Scientist: A leucine sits among acidic residues on a helix of our target, a DUF2750 domain-containing protein from Sphingobacteriaceae.

The target sequence is: MLFKKLFSKREYARIDYTTLHNYRNKEKYFVRLKPWDWLSEKEIYVASVLNDKPTMITMHFWSQEIYLNANGEITVTELFSIAEKQYLDCRMDVPKDLDLVLIDSLERLENELKIIEFMDEKTELPFELQTPMSKQIKD

The starting nanobody is: EVQLVESGGGVVQPGGSLRLSCVASRIDFSSNLFAWYRQTPGNQRDWLATITRKGITKYADSVKGRFTVSRDNAKNTVYLQMNSLRPEDTALYYCRDPLYDYWGQGTLVTVSS

The predicted pose of the binder on its target:
């Protein structure tokens, strides 16, 4: 508790999260809209349609991490806590522009790629969106 | 592979201005955000400013009001306009792609008489 409190206090005092605090979707849940699978041990792809063509969408680290967490069970604010913890667990400094990076990624996934959606309430995903496509066929 | 090349550094008197450029290649420039950092000897790199795909910006308190980040997607270039320069702004300035953690080699800015 105290040890965790000291780290949180130091991180909070050094980072301006004004963009997150003013973000209209900060307390919204978010969900995947398209099937997905592992392309490699570390990368996923999303099966979508762009310009009327079937398309494999691959994405940058935080966009991919957002998509993997887009299960309808966490809010955008909780995503930020997960992201901060990932940096701290790797003994890395939390980037001071983390809120811009994550929010820009969320907005691209929703507005440009149209592969996530924001929800007011916790939402249970259907099986075909929870589970990677390759594991859906193998029984 | 991604390449980021900074330019525009030099020597300037206190109160002067400089405009730094960062040209990006082998990257989908319009789909990425970019950041500026600076580093003095023996210290960590300090974040200065970030500009998103849509042109939304954020600045460190130490440079807010004096520095302006901008981008020109047609030229694959990010700019840092530095005004009202102070001796403590003397540093090696870096352009960064925070999504892929790519860095340029830096451009030196010296603020002195």
């Amino acid at each position: 508790m105290l040890f965790k409190k000291l780290f949180s206090k130091r991180e909070y005092a050094r980072i301006d999260y004004t963009t997150l605090h003013n973000y209209r979707n900060k307390e919204k849940y978010f969900v995947r809209l398209k099937p997905w699978d592992w392309l490699s041990e570390k990368e996923i792809y999303v099966a979508s349609v762009l310009n009327d063509k079937p398309t494999m969408i691959t994405m940058h680290f935080w966009s991919q991490e957002i998509y993997l967490n887009a299960n309808g069970e966490i809010t955008v604010t909780e995503l930020f806590s997960i992201a901060e913890k990932q940096y701290l667990d790797c003994r890395m400094d939390v980037p001071k522009d983390l809120d811009l990076v994550l929010i820009d990624s969320l907005e691209r996934l929703e507005n440009e790629l149209k592969i996530i959606e924001f929800m007011d309430e916790k939402t249970e995903l259907p099986f075909e969106l929870q589970t990677p496509m390759s594991k859906q066929i193998k029984d | 592979e991604v390449q980021l090349v900074e330019s525009g550094g030099g020597v300037v008197q206190p109160g002067g201005s400089l405009r730094l450029s960062c040209v990006a290649s082998r990257i989908d420039f319009s789909s990425n955000l970019f950041a500026w950092y600076r580093q003095t000897p023996g210290n960590q790199r300090d974040w200065l400013a970030t500009i998103t795909r849509k042109g939304i910006t954020k600045y460190a308190d130490s440079v807010k009001g004096r520095f302006t980040v901008s981008r020109d997607n047609a030229k694959n270039t990010v700019y840092l306009q530095m005004n009202s320069l102070r001796p403590e702004d003397t540093a090696l300035y870096y352009c960064r792609d925070p999504l892929y953690d790519y860095w340029g080699q830096g451009t030196l800015v010296t603020v002195s008489s």

How do they meet?

Colleague: The structures and binding outcomes here all come from computation, not measurement. With each chain numbered sequentially, rather than by an antibody scheme, that leucine is target Leu100. Binder CDR2 residues Thr50, Thr52 and Lys58 gather around it, while Arg53 forms salt bridges with target Asp104 and Glu112. Binder Leu33 and Pro98 cover target Val101, binder Trp47 lies against target Lys96 and Asp97, and binder Leu99 and Tyr100 rest on target His60.

Scientist: Give me a call on R53P in CDR2: keep, cut, or indifferent?

Colleague: Indifferent; predicted binding is flat, so the starting design remains our reference, the best so far. Proline still touches target Asp104 but gives up the salt bridges. It also removes a positive charge near target Arg108, which may offset that loss.

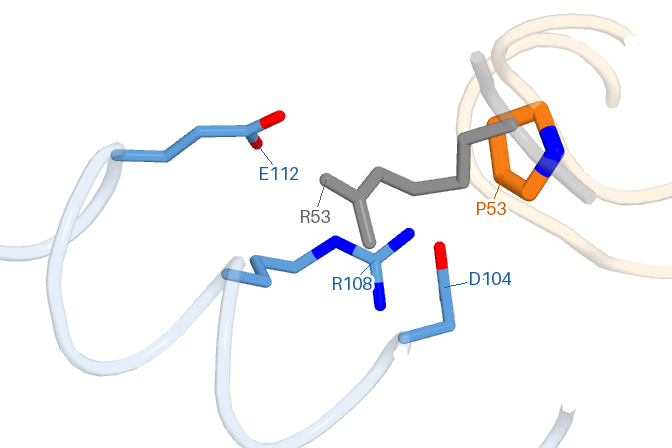
R53P beside target Asp104, Arg108 and Glu112, with the old side chain gray, the new one orange and target residues blue. The close-ups each come from a single predicted structure, whose polar contacts are dashed; the text goes by what most predictions agree on, which may be fewer bonds.

Scientist: Does the T52S variant represent an improvement in binding to the target?

Colleague: Yes, a predicted improvement, and it becomes the reference. Serine keeps threonine's contact with target Leu100 and adds one with Asp104. Binder Leu33 and Ile56 now also reach that leucine, while Lys58 lets go of it. Dropping a methyl group may let CDR2 settle better against the helix.

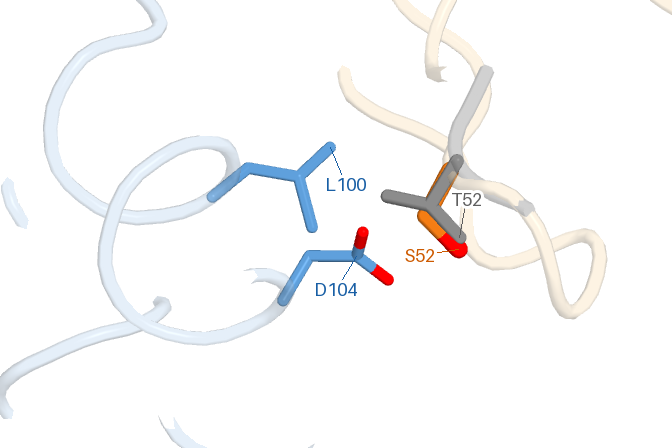
T52S beside target Leu100 and Asp104.

Scientist: If we introduce K54T and P98S, should we expect the binder to improve?

Colleague: Yes, improvement is expected, and both edits carry forward. In CDR3, position 98 trades proline's packing against target Val101 for serine's hydrogen bond to target Asp97. In CDR2, position 54 only grazes the target with either side chain. The hydrogen bond is a plausible cause, but the edits arrive together, so neither can claim the credit.

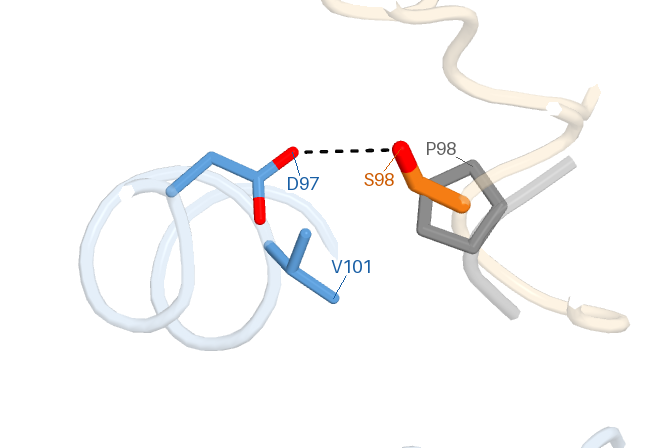
P98S beside target Asp97 and Val101.

Scientist: What's your call on R53S with I56R: keep, cut, or indifferent?

Colleague: Indifferent; modelled binding is about level, and the reference stands. Binder Ser53 hydrogen-bonds to target Asp104 but lacks arginine's salt bridges. Further along CDR2, Arg56 lies against target Leu100 as isoleucine does, and adds a salt bridge to target Glu107. A loss and a gain may cancel, or both may be small.

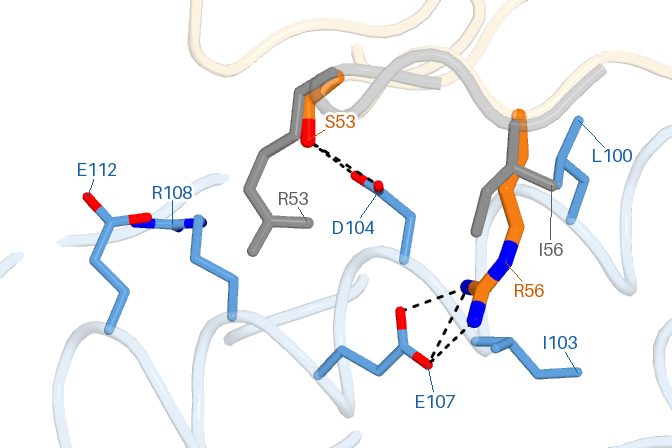
R53S and I56R among target Leu100, Asp104, Glu107, Arg108 and Glu112.

Scientist: Does the L99R variant improve binding?

Colleague: No, the prediction is a regression. This CDR3 position loses leucine's packing against target His60 and puts a positive charge near target Arg108. Binder Ser98 also loses its hydrogen bond to target Asp97. Even on a mostly acidic surface, an added arginine can land beside a like charge.

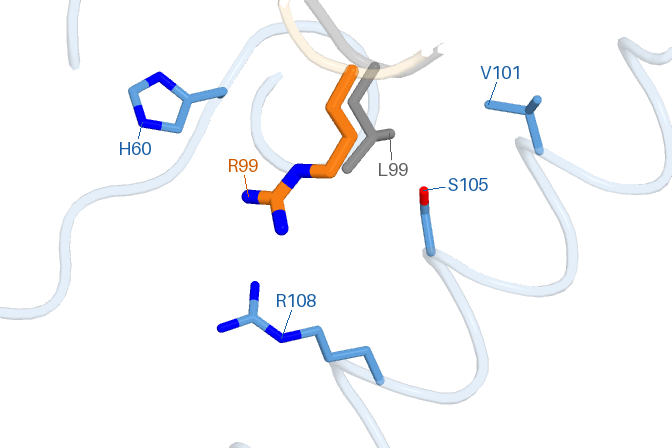
L99R with target His60, Val101, Ser105 and Arg108.

Scientist: If we introduce A35P, R53Y and Y100E, should we expect an improvement?

Colleague: No, expect a steep decline, with a shifted pose. Binder Tyr53 leans on target Arg108 but cannot replace the salt bridges, and binder Glu100 hardly reaches target His60, where tyrosine packs. Binder Pro35, like alanine, only skims target Asp97. The contact of binder Leu33 with target Leu100 and the hydrogen bond from binder Ser98 also go. Any of the edits could contribute.

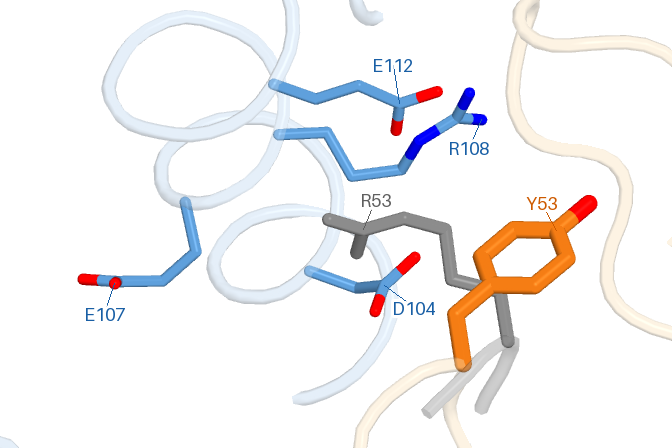
R53Y beside target Asp104, Glu107, Arg108 and Glu112.

Scientist: Give me a call on L33M, R96L and L99T together.

Colleague: Cut; predicted binding worsens. In CDR1, Met33 touches the same target residues as leucine: Leu100, Val101 and Asp104. In CDR3, Thr99 still meets target His60, while position 96 loses a faint contact with target Asp97, and Ser98 loses its hydrogen bond there. Removing a positive charge near that aspartate may hurt, though this variant doesn't isolate it.

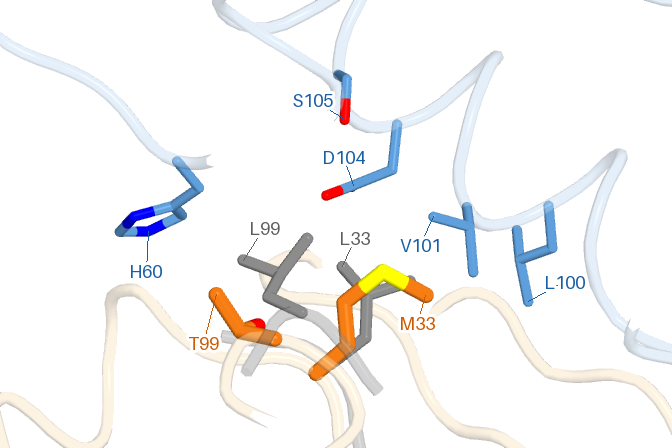
L33M and L99T with target His60, Leu100, Val101 and Asp104.

Scientist: Does the variant with S30R, I56R and S98R represent an improvement?

Colleague: Yes, a computed improvement, and it becomes the reference. Binder Arg98 replaces serine's hydrogen bond with a salt bridge to target Asp97, and lies along that residue and Val101. Binder Arg56 keeps the contact with target Leu100 and pairs with Glu107. Binder position 30 makes no lasting contact before or after. Arginine's long nonpolar stem and charged tip plausibly suit a hydrophobic patch edged with acids, but each edit's share is unknown.

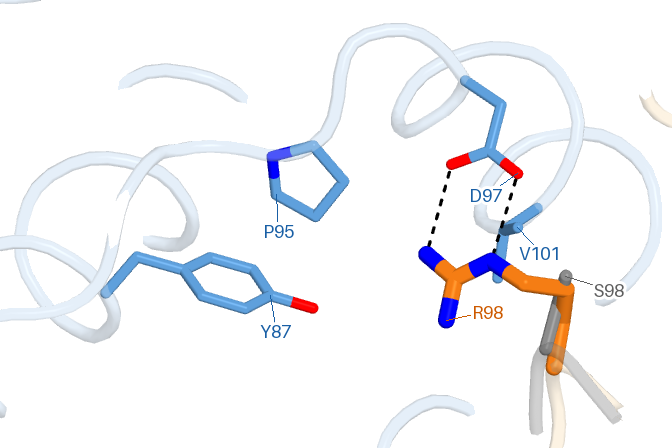
S98R beside target Tyr87, Pro95, Asp97 and Val101.

Scientist: With S31T, S52Y and R53Y, should we expect the binder to improve?

Colleague: No, expect a large decline. The variant has no reliable placement on the target, so its contacts can't be read. In the reference, binder Ser31 only brushes target Arg108, Ser52 sits against target Leu100 and Asp104, and Arg53 supplies salt bridges. Adjacent tyrosines might crowd the helix while removing that charge pairing.

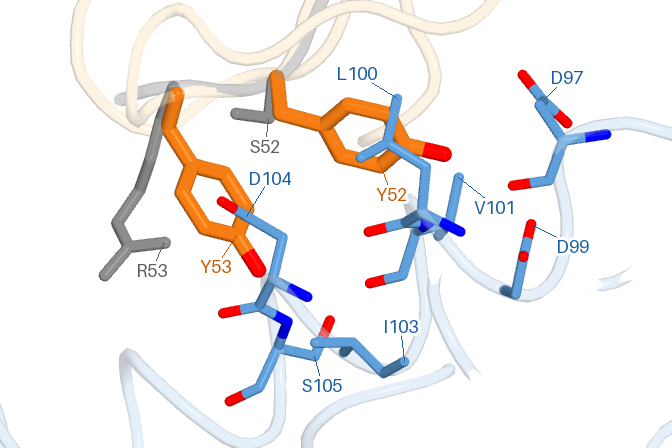
R53Y and S52Y, laid onto the reference pose, near target Leu100, Val101, Ile103 and Asp104.

Scientist: Keep, cut, or indifferent on R56Y with Y100M?

Colleague: Cut; modelled binding worsens sharply. Binder Tyr56 loses the salt bridge to target Glu107 and most of the contact with Leu100. Binder Met100 scarcely meets target His60, where the tyrosine ring rests in the reference. Both CDR2 and CDR3 loosen their hold, so the blame can't be assigned to just one.

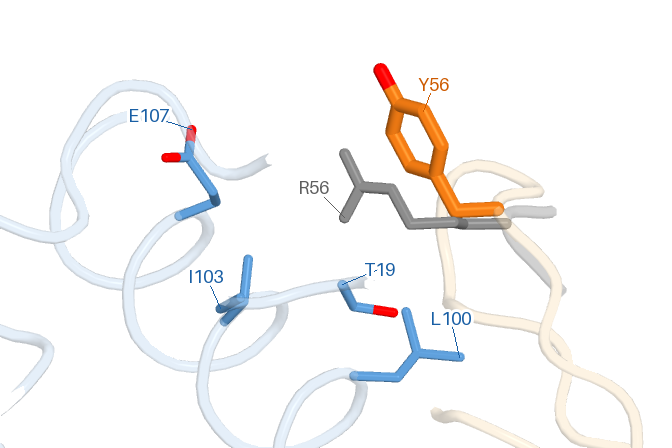
R56Y beside target Thr19, Leu100, Ile103 and Glu107.

Scientist: Is the K58R variant an improvement in binding?

Colleague: No, a predicted regression. In CDR2, Lys58 pairs with target Asp99 and hydrogen-bonds to the backbone of target Asp16 and Lys96. Arginine loses the Lys96 bond and keeps the others, adding a salt bridge to Asp16 and packing against Asp16 and Leu100. Those contacts don't readily explain a decline; perhaps lysine's compact tip fits the backbone groups better.

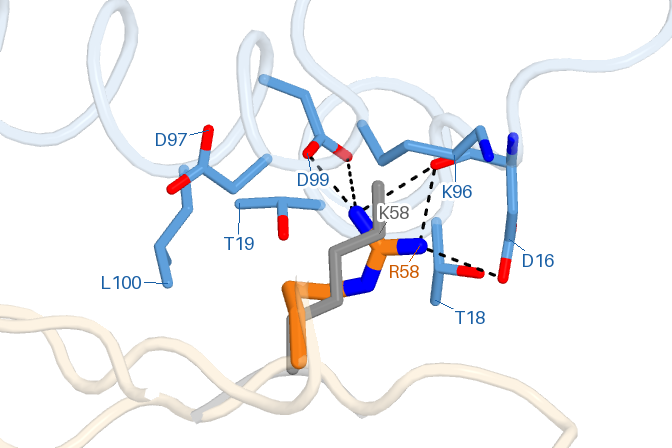
K58R among target Asp16, Lys96, Asp99 and Leu100.

Scientist: If we introduce R53P, R98E and L99M, should we expect better binding?

Colleague: No, expect it to be far worse. Binder Glu98 puts a negative charge beside target Asp97, replacing arginine's salt bridge and packing. Binder Pro53 gives up its position's salt bridges, and Ser52 slips off target Leu100, while Met99 keeps contact with target His60. The charge reversal is the natural suspect, since R53P alone is neutral in the starting design, but that is a different background.

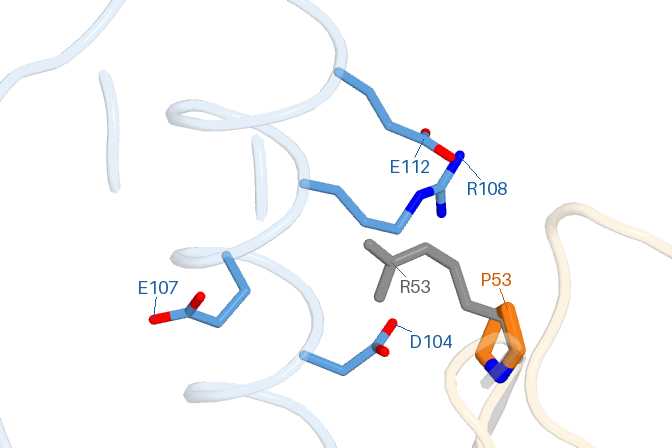
R53P with target Asp104, Glu107, Arg108 and Glu112.

Scientist: Give me a call on R53F alone.

Colleague: Cut; predicted binding falls a long way. Phenylalanine still lies against target Asp104 and Arg108, but loses the hydrogen bond to the Asp104 backbone and the salt bridges to Asp104 and Glu112. Lost charge may not be the whole story, given the level outcomes of earlier proline and serine variants. A bulky ring may suit this polar spot poorly, or this reference may depend more on Arg53.

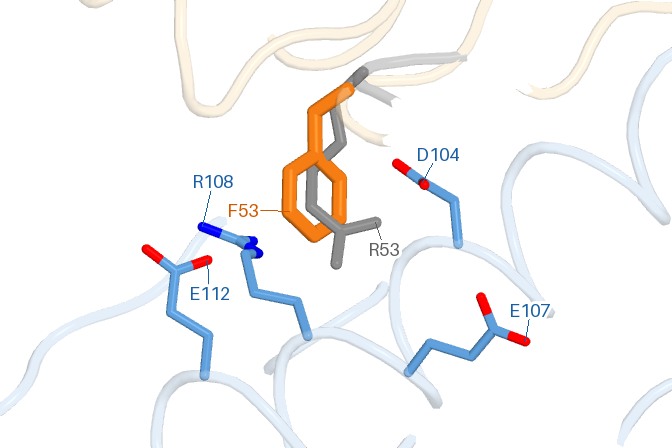
R53F beside target Asp104, Glu107, Arg108 and Glu112.

Scientist: Does S31V with Y100H represent an improvement?

Colleague: No, a computed regression. In CDR1, Val31 makes fuller contact with target Arg108 than serine does, and binder His100 still rests on target His60. However, binder Leu33 loses touch with target Leu100. That may matter, since the contacts at the edited positions offer no clear explanation.

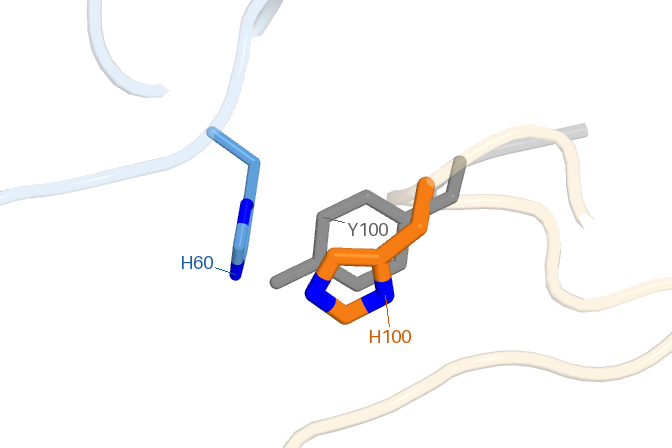
Y100H beside target His60.

Scientist: Should we expect R53H, T54K and Y100S to improve the binder?

Colleague: No, expect a decline. Binder His53 makes hydrogen bonds to target Asp104 and Glu112 in place of salt bridges, and binder Lys54 takes up a salt bridge to Glu112. Binder Ser100 keeps little of tyrosine's contact with target His60. The new charge pair apparently doesn't make up for what is lost.

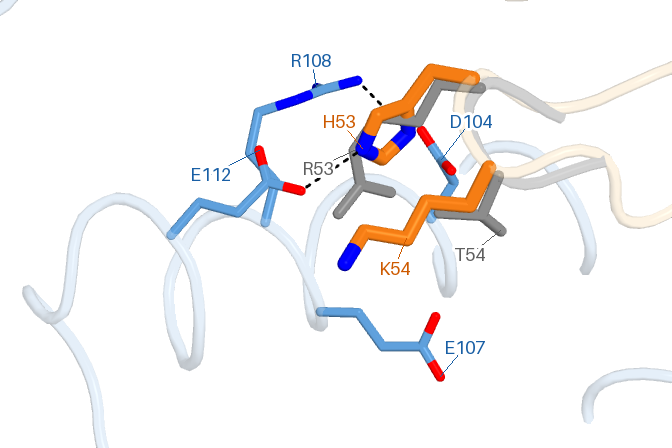
R53H and T54K beside target Asp104, Glu107, Arg108 and Glu112.

Scientist: And your call on T54V, L99F and Y100N?

Colleague: Cut; modelled binding worsens. Binder Val54 stays as peripheral as threonine, and Phe99 keeps leucine's contact with target His60, but Asn100 hardly reaches that histidine. Binder Leu33 and Thr50 also come away from target Leu100. Altered CDR3 packing may be disturbing the middle of the interface.

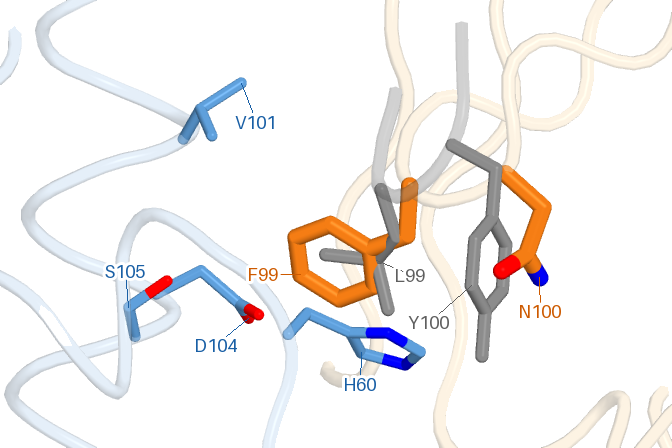
L99F and Y100N with target His60, Val101, Asp104 and Ser105.

Scientist: Which design comes out best overall?

Colleague: The reference carrying S30R, T52S, K54T, I56R and P98R, with position 98 passing through serine on the way. Its predicted binding is far better than the start's, and its interface is modelled with confidence.

Its sequence is: EVQLVESGGGVVQPGGSLRLSCVASRIDFRSNLFAWYRQTPGNQRDWLATISRTGRTKYADSVKGRFTVSRDNAKNTVYLQMNSLRPEDTALYYCRDRLYDYWGQGTLVTVSS

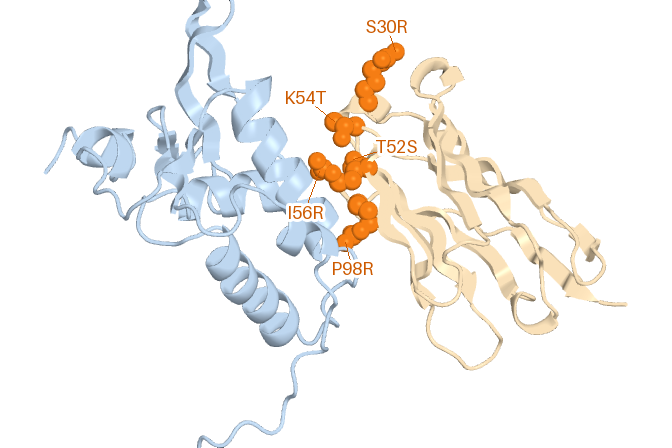
The whole final complex, with the target pale blue, the binder pale orange and side chains that differ from the start as orange spheres.

Scientist: So what does this target want from a binder?

Colleague: The predictions favor covering target Leu100 and Val101 while pairing with the acids around them. Binder Leu33, Thr50 and a small serine at 52 cover that center, with Trp47 against the neighboring loop. Long, positive binder side chains serve the rim: Arg53 for target Asp104 and Glu112, Arg56 for Glu107, Arg98 for Asp97, and lysine rather than arginine at 58 for Asp99. Binder Leu99 and Tyr100 supply nonpolar and aromatic packing against target His60.

The predictions disfavor an aromatic ring at binder position 53 and arginine at 99. Tyrosine at 52 or 56, an acid at 98 and replacements for Tyr100 also look best avoided, though that evidence comes only from combined edits.